A binder for this site on bacterial holo-[acyl-carrier-protein] synthase faces a chemically mixed surface. Lysines and glutamates surround nonpolar patches on the helices, beside a lysine-rich loop, so carbon must be buried without stranding charged or polar groups. All structures and changes in binding described here were computed, not measured.

Target sequence: MIGIDIVNNKRIERAINKYKSKFLEKIYTKSEIEYCLSKKSYIECLSARFAAKEACIKAIYQHCFIKLKMKQIEIIGKKDEGVTVKIYSKDLDLSSLEIMVSISHEKDCSVAIALITKNN

Starting 94-residue minibinder: DDDDDDDDRPLFENPENRKELKKIFRELIKVLERNPAGKRLARFVRAFMKNEIATYKQGRLAIEYLRKRIEESGMSEKDKRKAQRLLDRIEDIM

A model of the two together, with the target as the first chain:
Amino acid sequence: MIGIDIVNNKRIERAINKYKSKFLEKIYTKSEIEYCLSKKSYIECLSARFAAKEACIKAIYQHCFIKLKMKQIEIIGKKDEGVTVKIYSKDLDLSSLEIMVSISHEKDCSVAIALITKNN
Amino acid sequence: DDDDDDDDRPLFENPENRKELKKIFRELIKVLERNPAGKRLARFVRAFMKNEIATYKQGRLAIEYLRKRIEESGMSEKDKRKAQRLLDRIEDIM
Repeated sequence: MIGIDIVNNKRIERAINKYKSKFLEKIYTKSEIEYCLSKKSYIECLSARFAAKEACIKAIYQHCFIKLKMKQIEIIGKKDEGVTVKIYSKDLDLSSLEIMVSISHEKDCSVAIALITKNN
Repeated sequence: DDDDDDDDRPLFENPENRKELKKIFRELIKVLERNPAGKRLARFVRAFMKNEIATYKQGRLAIEYLRKRIEESGMSEKDKRKAQRLLDRIEDIM
């Protein structure tokens, strides 16, 4: 199953400027917030993770009909070194699944693709 | 607040402010680290201090986030108040 999402970086920036940590804590894990807020390009960092989380939500829903919330998906790692995904759910058995994510971004937008395969 | 973009200036650009801010940030790290519940936040503060091009806007967001995390933490009440006073001092310089 494949999920894809594209995010406008400025729309994420406006949400952050308006709602500050309320928005951050609604969408991101503490680890994601603390990682991105220390970065030069923190808006791009957060926007890329937003797109990755949405892509994962779409792929997981198509695979097993479970609709996860954004905070239940944690994106770990750097774009250039690969990212891994951690899922927090009582209802989803991930032991037989592999979830792969790829992220790309430029100044205006961030794109992510999520792929779910069976782990045999 | 569409007009706040003029806070894109680097937080650590002024040498005198930079020296004083980093001194207070290091003191904040010590308060956070002596609490098991504060060790992750100390790591975040350390990483933030190394970002020499962090802007005033980014710094204010980090401070606002830290205030919330400190209040929600399992740190002692004495250390929570001390950490919040250190954040107040940082904002006064900013």

Each swap was made in the binder and compared with the working design, the best sequence up to that point.

## Variant 1: R40W

R40W had lower predicted affinity than the working design. On binder helix 2, arginine had rested against target E34, whereas tryptophan only grazed target S31 and E34. A rigid, uncharged ring probably suited this polar, acidic spot less well.

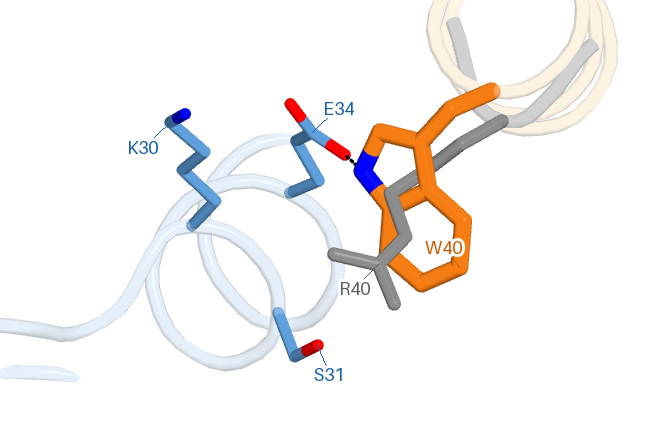
R40W near target K30, S31 and E34, with the old side chain gray, the new one orange and target residues blue. The close-ups each come from a single predicted structure, whose polar contacts are dashed; a bond that most other predictions lack is treated as absent in the text.

## Variant 2: Q58M

The Q58M variant was predicted to underperform the working design by far. The helix 3 glutamine had hydrogen-bonded to the backbone of target L37 and K39 and lain against Y42. Methionine cannot donate such bonds, and the variant could not be placed reliably on the target.

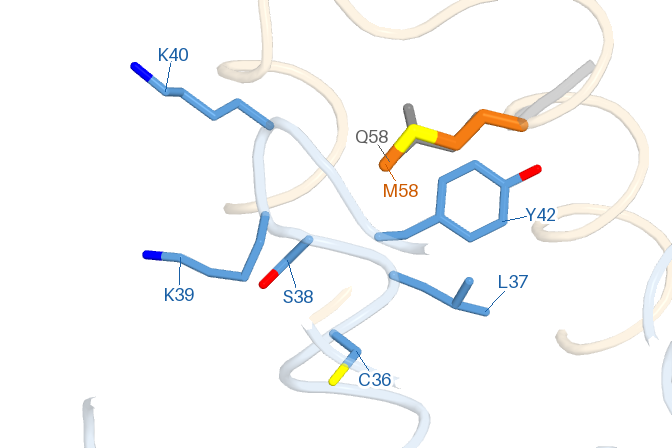
Q58M with target L37, K39 and Y42.

## Variant 3: R40K

The R40K swap was roughly neutral for predicted binding. Lysine exchanged arginine's contact with target E34 for a hydrogen bond to target S31. Either flexible, positive side chain seemed acceptable here.

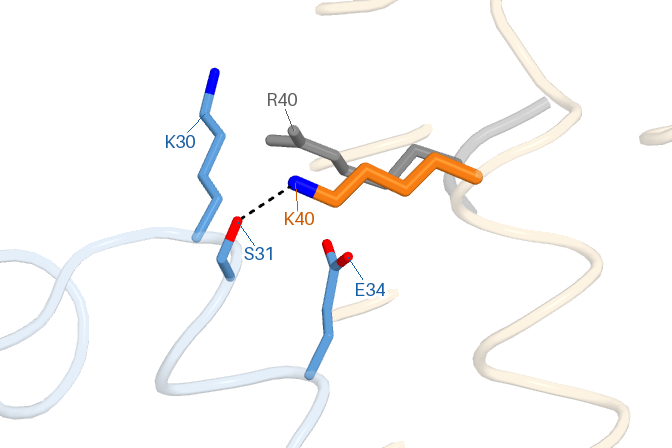
R40K with target K30, S31 and E34.

## Variant 4: L61F

L61F was flagged for a large predicted affinity loss. On helix 3, leucine had nestled among target I16, K20, L24 and L37. Phenylalanine instead met I16, N17 and Y42, and binder E64 lost its hydrogen bonds to target S21. The ring probably fitted the leucine's niche poorly.

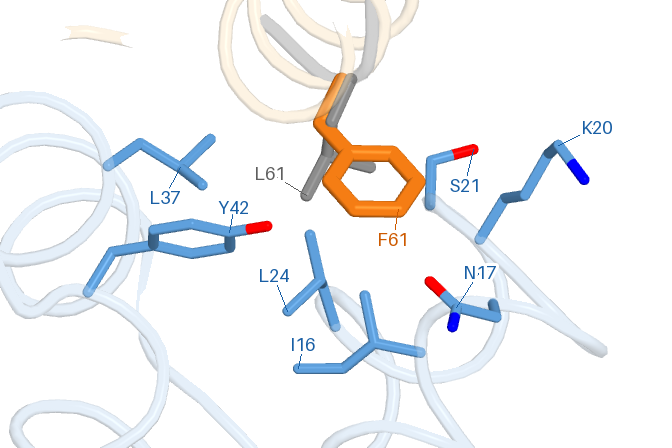
L61F among target I16, N17, K20, L24, L37 and Y42.

## Variant 5: F44W

For F44W, computed affinity was far lower. The helix 2 phenylalanine had covered target E34, L37 and S38. Tryptophan gained a hydrogen bond to the E34 backbone but left S38, while binder Y65 lost both its packing and its hydrogen bond with E34. The larger ring may have disturbed its neighbor.

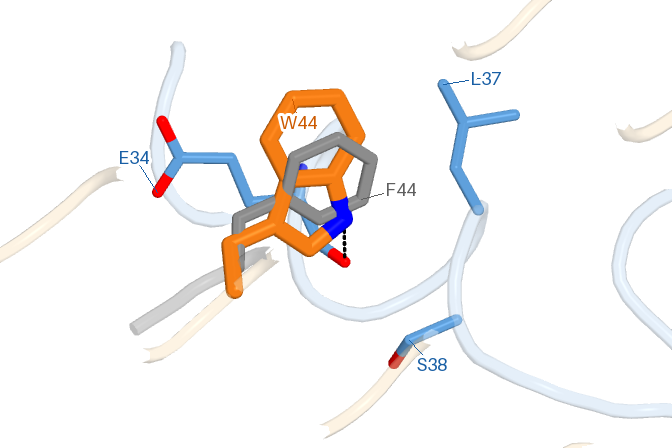
F44W with target E34, L37 and S38.

## Variant 6: R46K

The R46K variant's modelled binding paralleled that of the working design. Neither side chain at this helix 2 position engaged the target consistently, and the charge was unchanged.

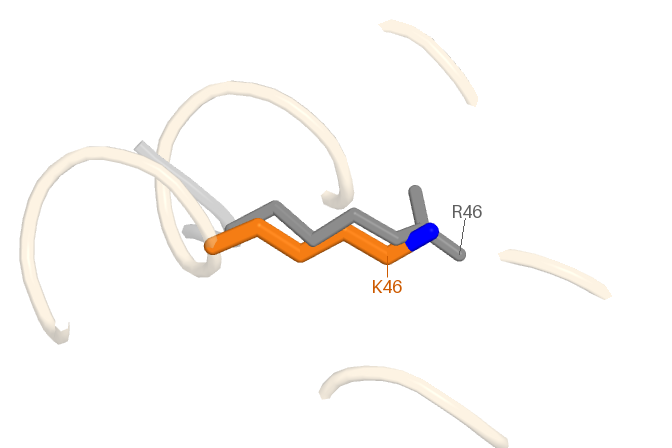
R46K, with no target residue near enough to draw.

## Variant 7: Y65M

The Y65M swap hurt predicted binding. Methionine kept the helix 3 tyrosine's contacts with target I33, E34 and L37 but could not replace its hydrogen bond to E34. Binder L61 also left target L24, and binder E64 lost its bond to the target S21 backbone. Binder E72 moved from target E25 to a salt bridge with K30, apparently too little compensation.

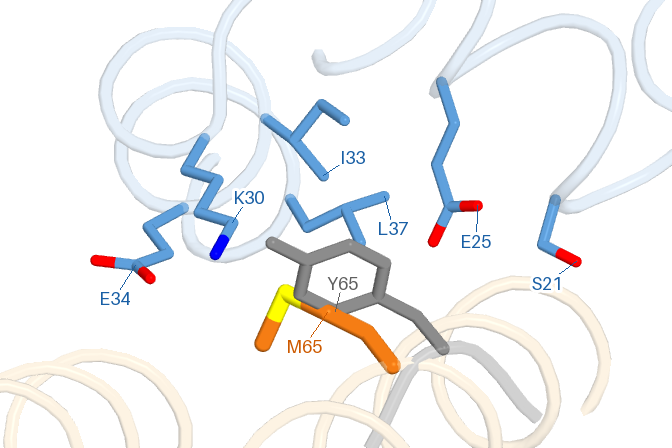
Y65M with target I33, E34 and L37.

## Variant 8: I53E

I53E registered a predicted affinity gain and became the working design. In the loop between binder helices 2 and 3, isoleucine had leaned on target K40. Glutamate preserved that contact and added a salt bridge, which may have contributed to the gain.

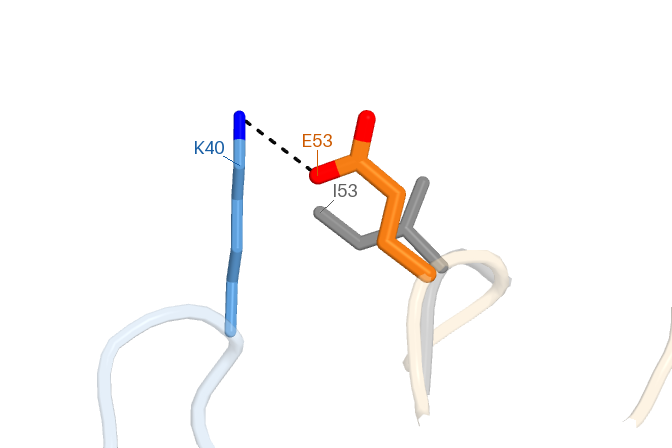
I53E beside target K40.

## Variant 9: L61G

Variant L61G had far lower predicted affinity. Glycine removed the side chain that had contacted target I16, K20, L24 and L37, and no dependable bound arrangement emerged. Lost nonpolar burial and a less stable helix were both plausible causes.

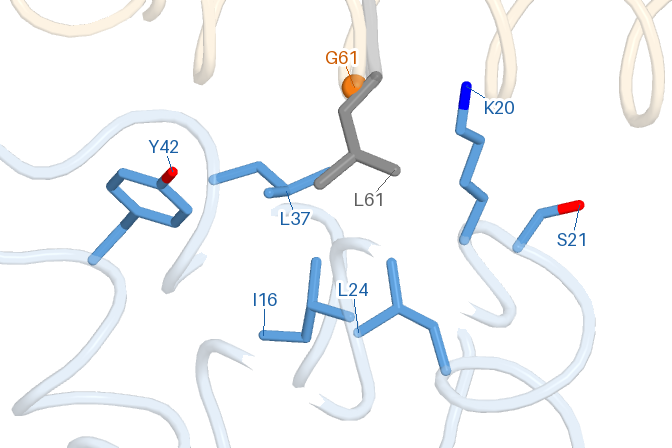
L61G with target I16, K20, L24 and L37.

## Variant 10: N51W

In the computations, N51W fell far short of the working design. This loop asparagine had hydrogen-bonded to the backbone of target S38. With tryptophan the binder's placement was uncertain, perhaps because a bulky ring could not substitute for a small amide so near the target's main chain.

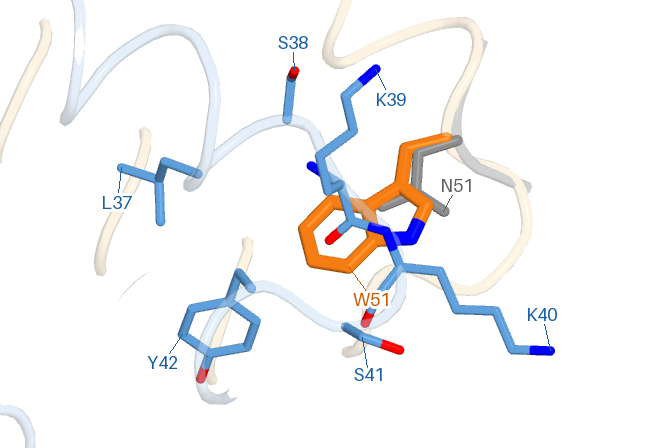
N51W, laid onto the earlier design's pose, with target S38, K39 and K40.

## Variant 11: K68S

The K68S swap made little difference to predicted binding. The helix 3 lysine had lain against target E25 in a salt bridge, while serine scarcely reached it. Binder F44 lost contact with target S38, but binder R69 gained a salt bridge to E25, possibly standing in for the lysine.

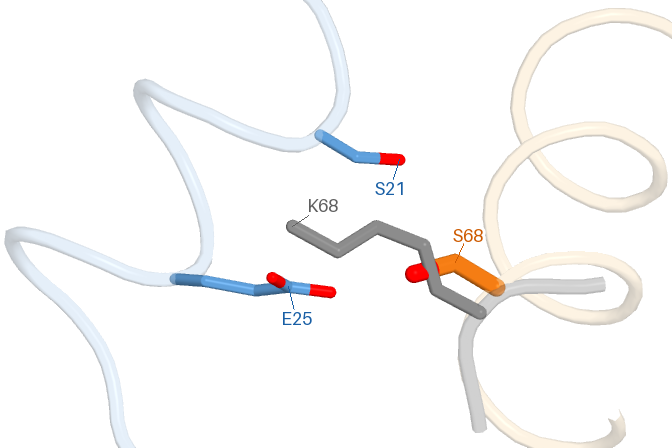
K68S with target S21 and E25.

## Variant 12: R40K

R40K, now alongside I53E, again registered as neutral for predicted affinity. Arginine here had hydrogen-bonded to target S31 and contacted E34. Lysine kept the bond and settled against S31 instead, while binder K68 lost its packing on target E25. These shifts seemed to matter little.

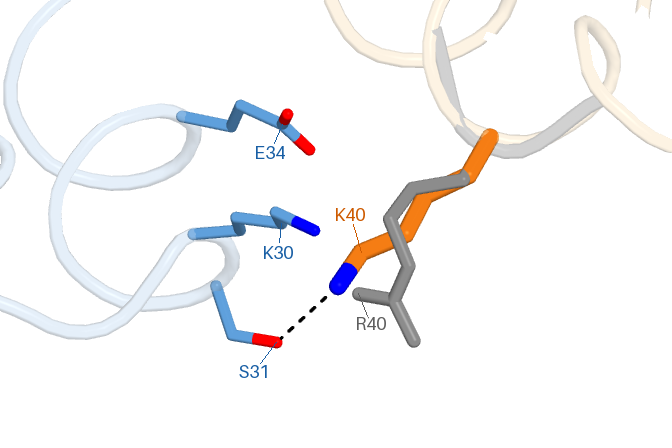
R40K with target K30, S31 and E34.

## Variant 13: R69Q

R69Q had higher predicted affinity and was carried forward with I53E. The helix 3 arginine had formed a salt bridge with target E34 but also pressed against the like-charged K30. Neutral glutamine hydrogen-bonded to target E25 instead, so relief of repulsion was a plausible explanation. The gain came even though binder R40 lost its bond to target S31 and approached K30, and binder F44 left target S38.

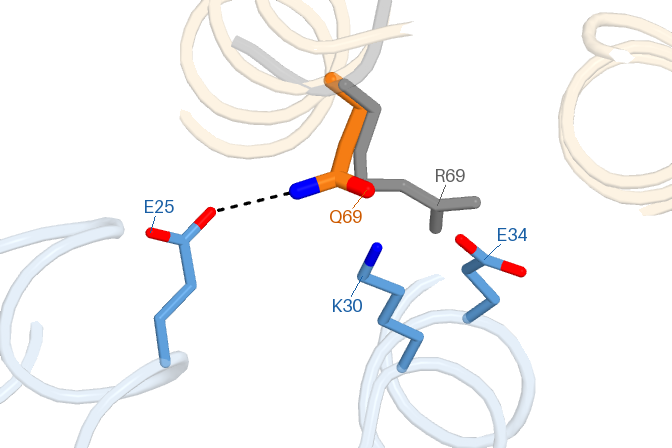
R69Q with target E25, K30 and E34.

## Variant 14: D92K

The D92K variant was expected to match the working design. Neither residue at this helix 4 position held a lasting target contact. Binder K57 gained a hydrogen bond to target N17 and binder Y65 touched target S21, without evident benefit.

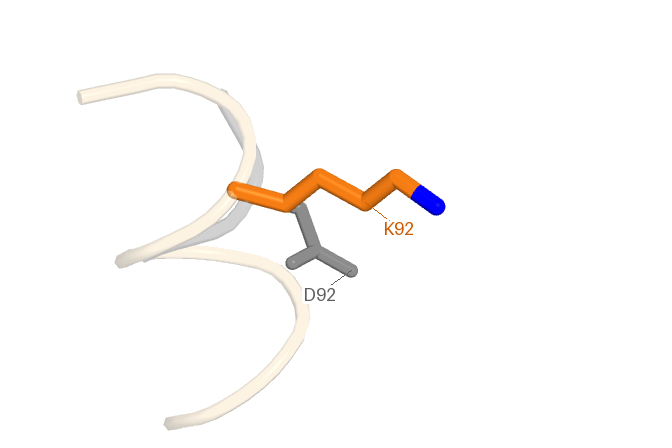
D92K, with no target residue near enough to draw.

## Variant 15: L61F

Retested with I53E+R69Q in place, L61F hurt predicted binding, though less sharply than before. The ring contacted target I16, N17, K20 and Y42 but again missed L24 and L37, which leucine had reached. Binder F44 regained target S38. The E64 bonds were not lost this time, which may explain the smaller penalty.

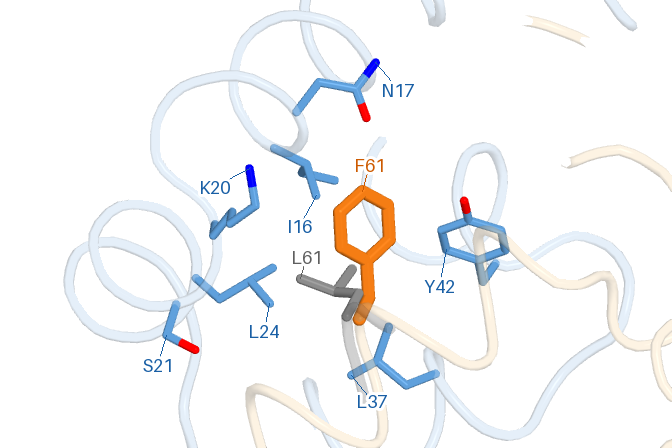
L61F among target I16, N17, K20, L24, L37 and Y42.

## Variant 16: Q58E

Q58E carried a large predicted affinity loss. Glutamate still lay against target Y42 but lost the hydrogen bonds to the L37 and K39 backbone. It has nearly glutamine's shape yet cannot donate to backbone carbonyls. Together with Q58M, this pointed to the amide as the important feature.

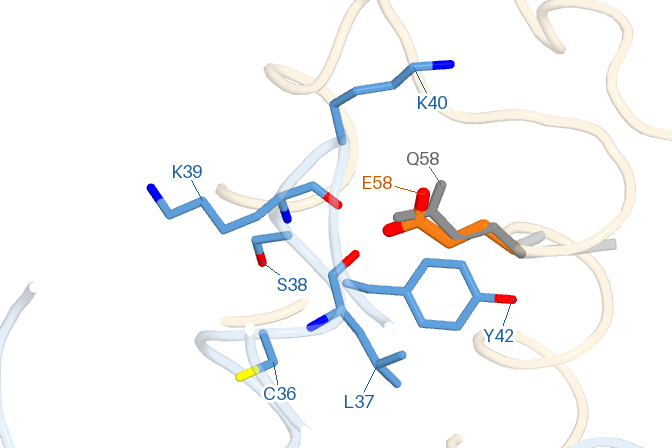
Q58E with target L37, K39 and Y42.

## Variant 17: E53M

For E53M, computed affinity was similar to the working design's. Methionine kept the contact with target K40 without the salt bridge, so charge pairing alone could not readily explain the earlier I53E gain. A flexible side chain unbranched near the backbone may simply have suited this loop better than isoleucine.

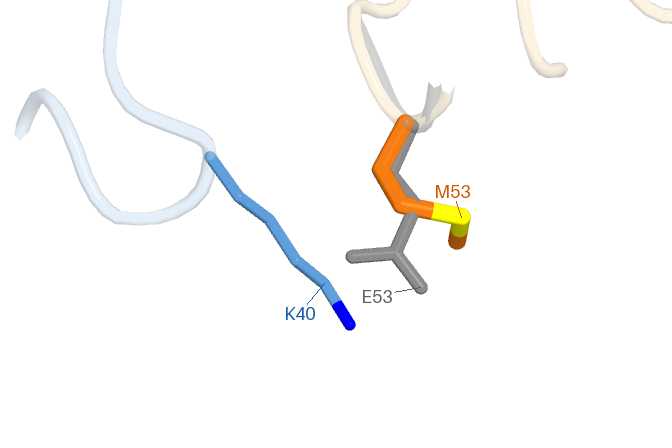
E53M beside target K40.

## Variant 18: L61I

The L61I variant's predicted binding kept pace with the working design. Isoleucine retained target I16 and L37, gave up K20 and L24, and reached Y42. The niche appeared to tolerate a different shape if the side chain remained aliphatic and leucine-sized.

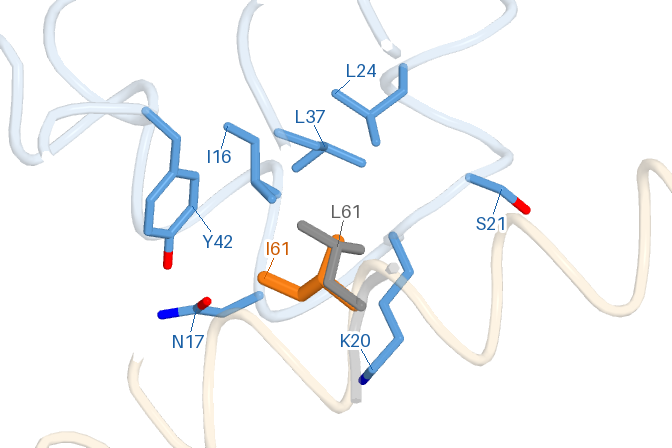
L61I among target I16, K20, L24, L37 and Y42.

## Variant 19: K50R

The K50R swap left modelled binding essentially unchanged. This helix 2 position made no persistent target contact with either basic residue.

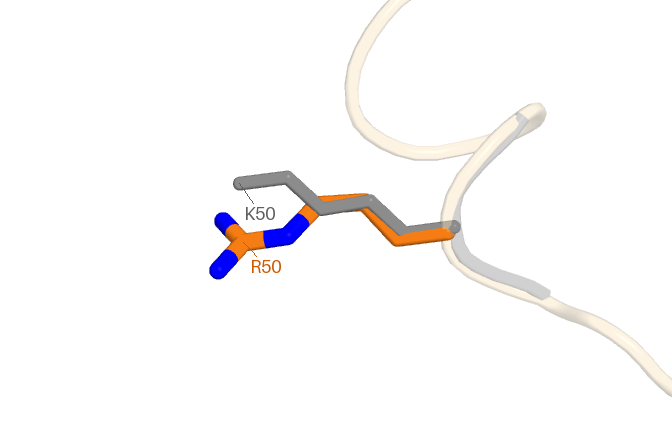
K50R, with no target residue near enough to draw.

## The final design and the site's preferences

The best design overall was I53E+R69Q. Its interface was modelled with confidence, and its predicted binding was far better than that of the starting design.

Final sequence: DDDDDDDDRPLFENPENRKELKKIFRELIKVLERNPAGKRLARFVRAFMKNEEATYKQGRLAIEYLRKQIEESGMSEKDKRKAQRLLDRIEDIM

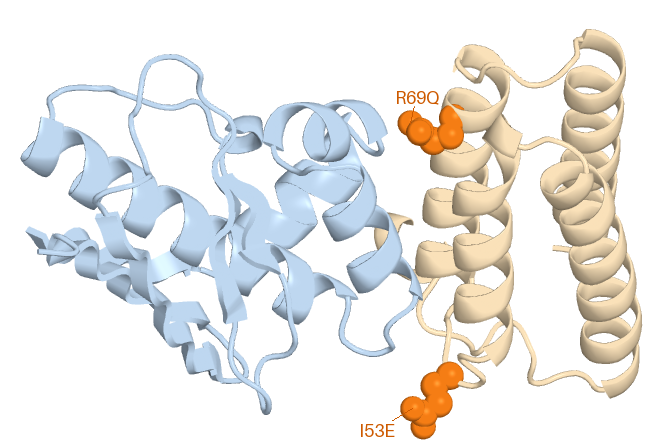
The final complex, with the target pale blue, the binder pale orange and the side chains that differ from the start as orange spheres.

The predictions favored an interface built on binder positions 44, 51, 58, 61 and 65. Position 61 wanted leucine or isoleucine against target I16 and L37, rather than phenylalanine or glycine. F44 and Y65 covered target E34 and L37, with the tyrosine also hydrogen-bonding to E34; tryptophan at 44 and methionine at 65 were disfavored. The amides of N51 and Q58 bonded to the backbone of target L37 to K39, and swaps that removed either carried large predicted penalties.

Around this core, the predictions favored glutamate or methionine at binder 53 beside target K40, glutamine over arginine at 69 near target K30, and arginine or lysine over tryptophan at 40. Positions 46, 50, 68 and 92 tolerated the swaps tried. The changes to avoid, by these predictions, were enlarging closely fitted side chains, emptying the nonpolar niche, and removing hydrogen-bond donors that face the target's backbone.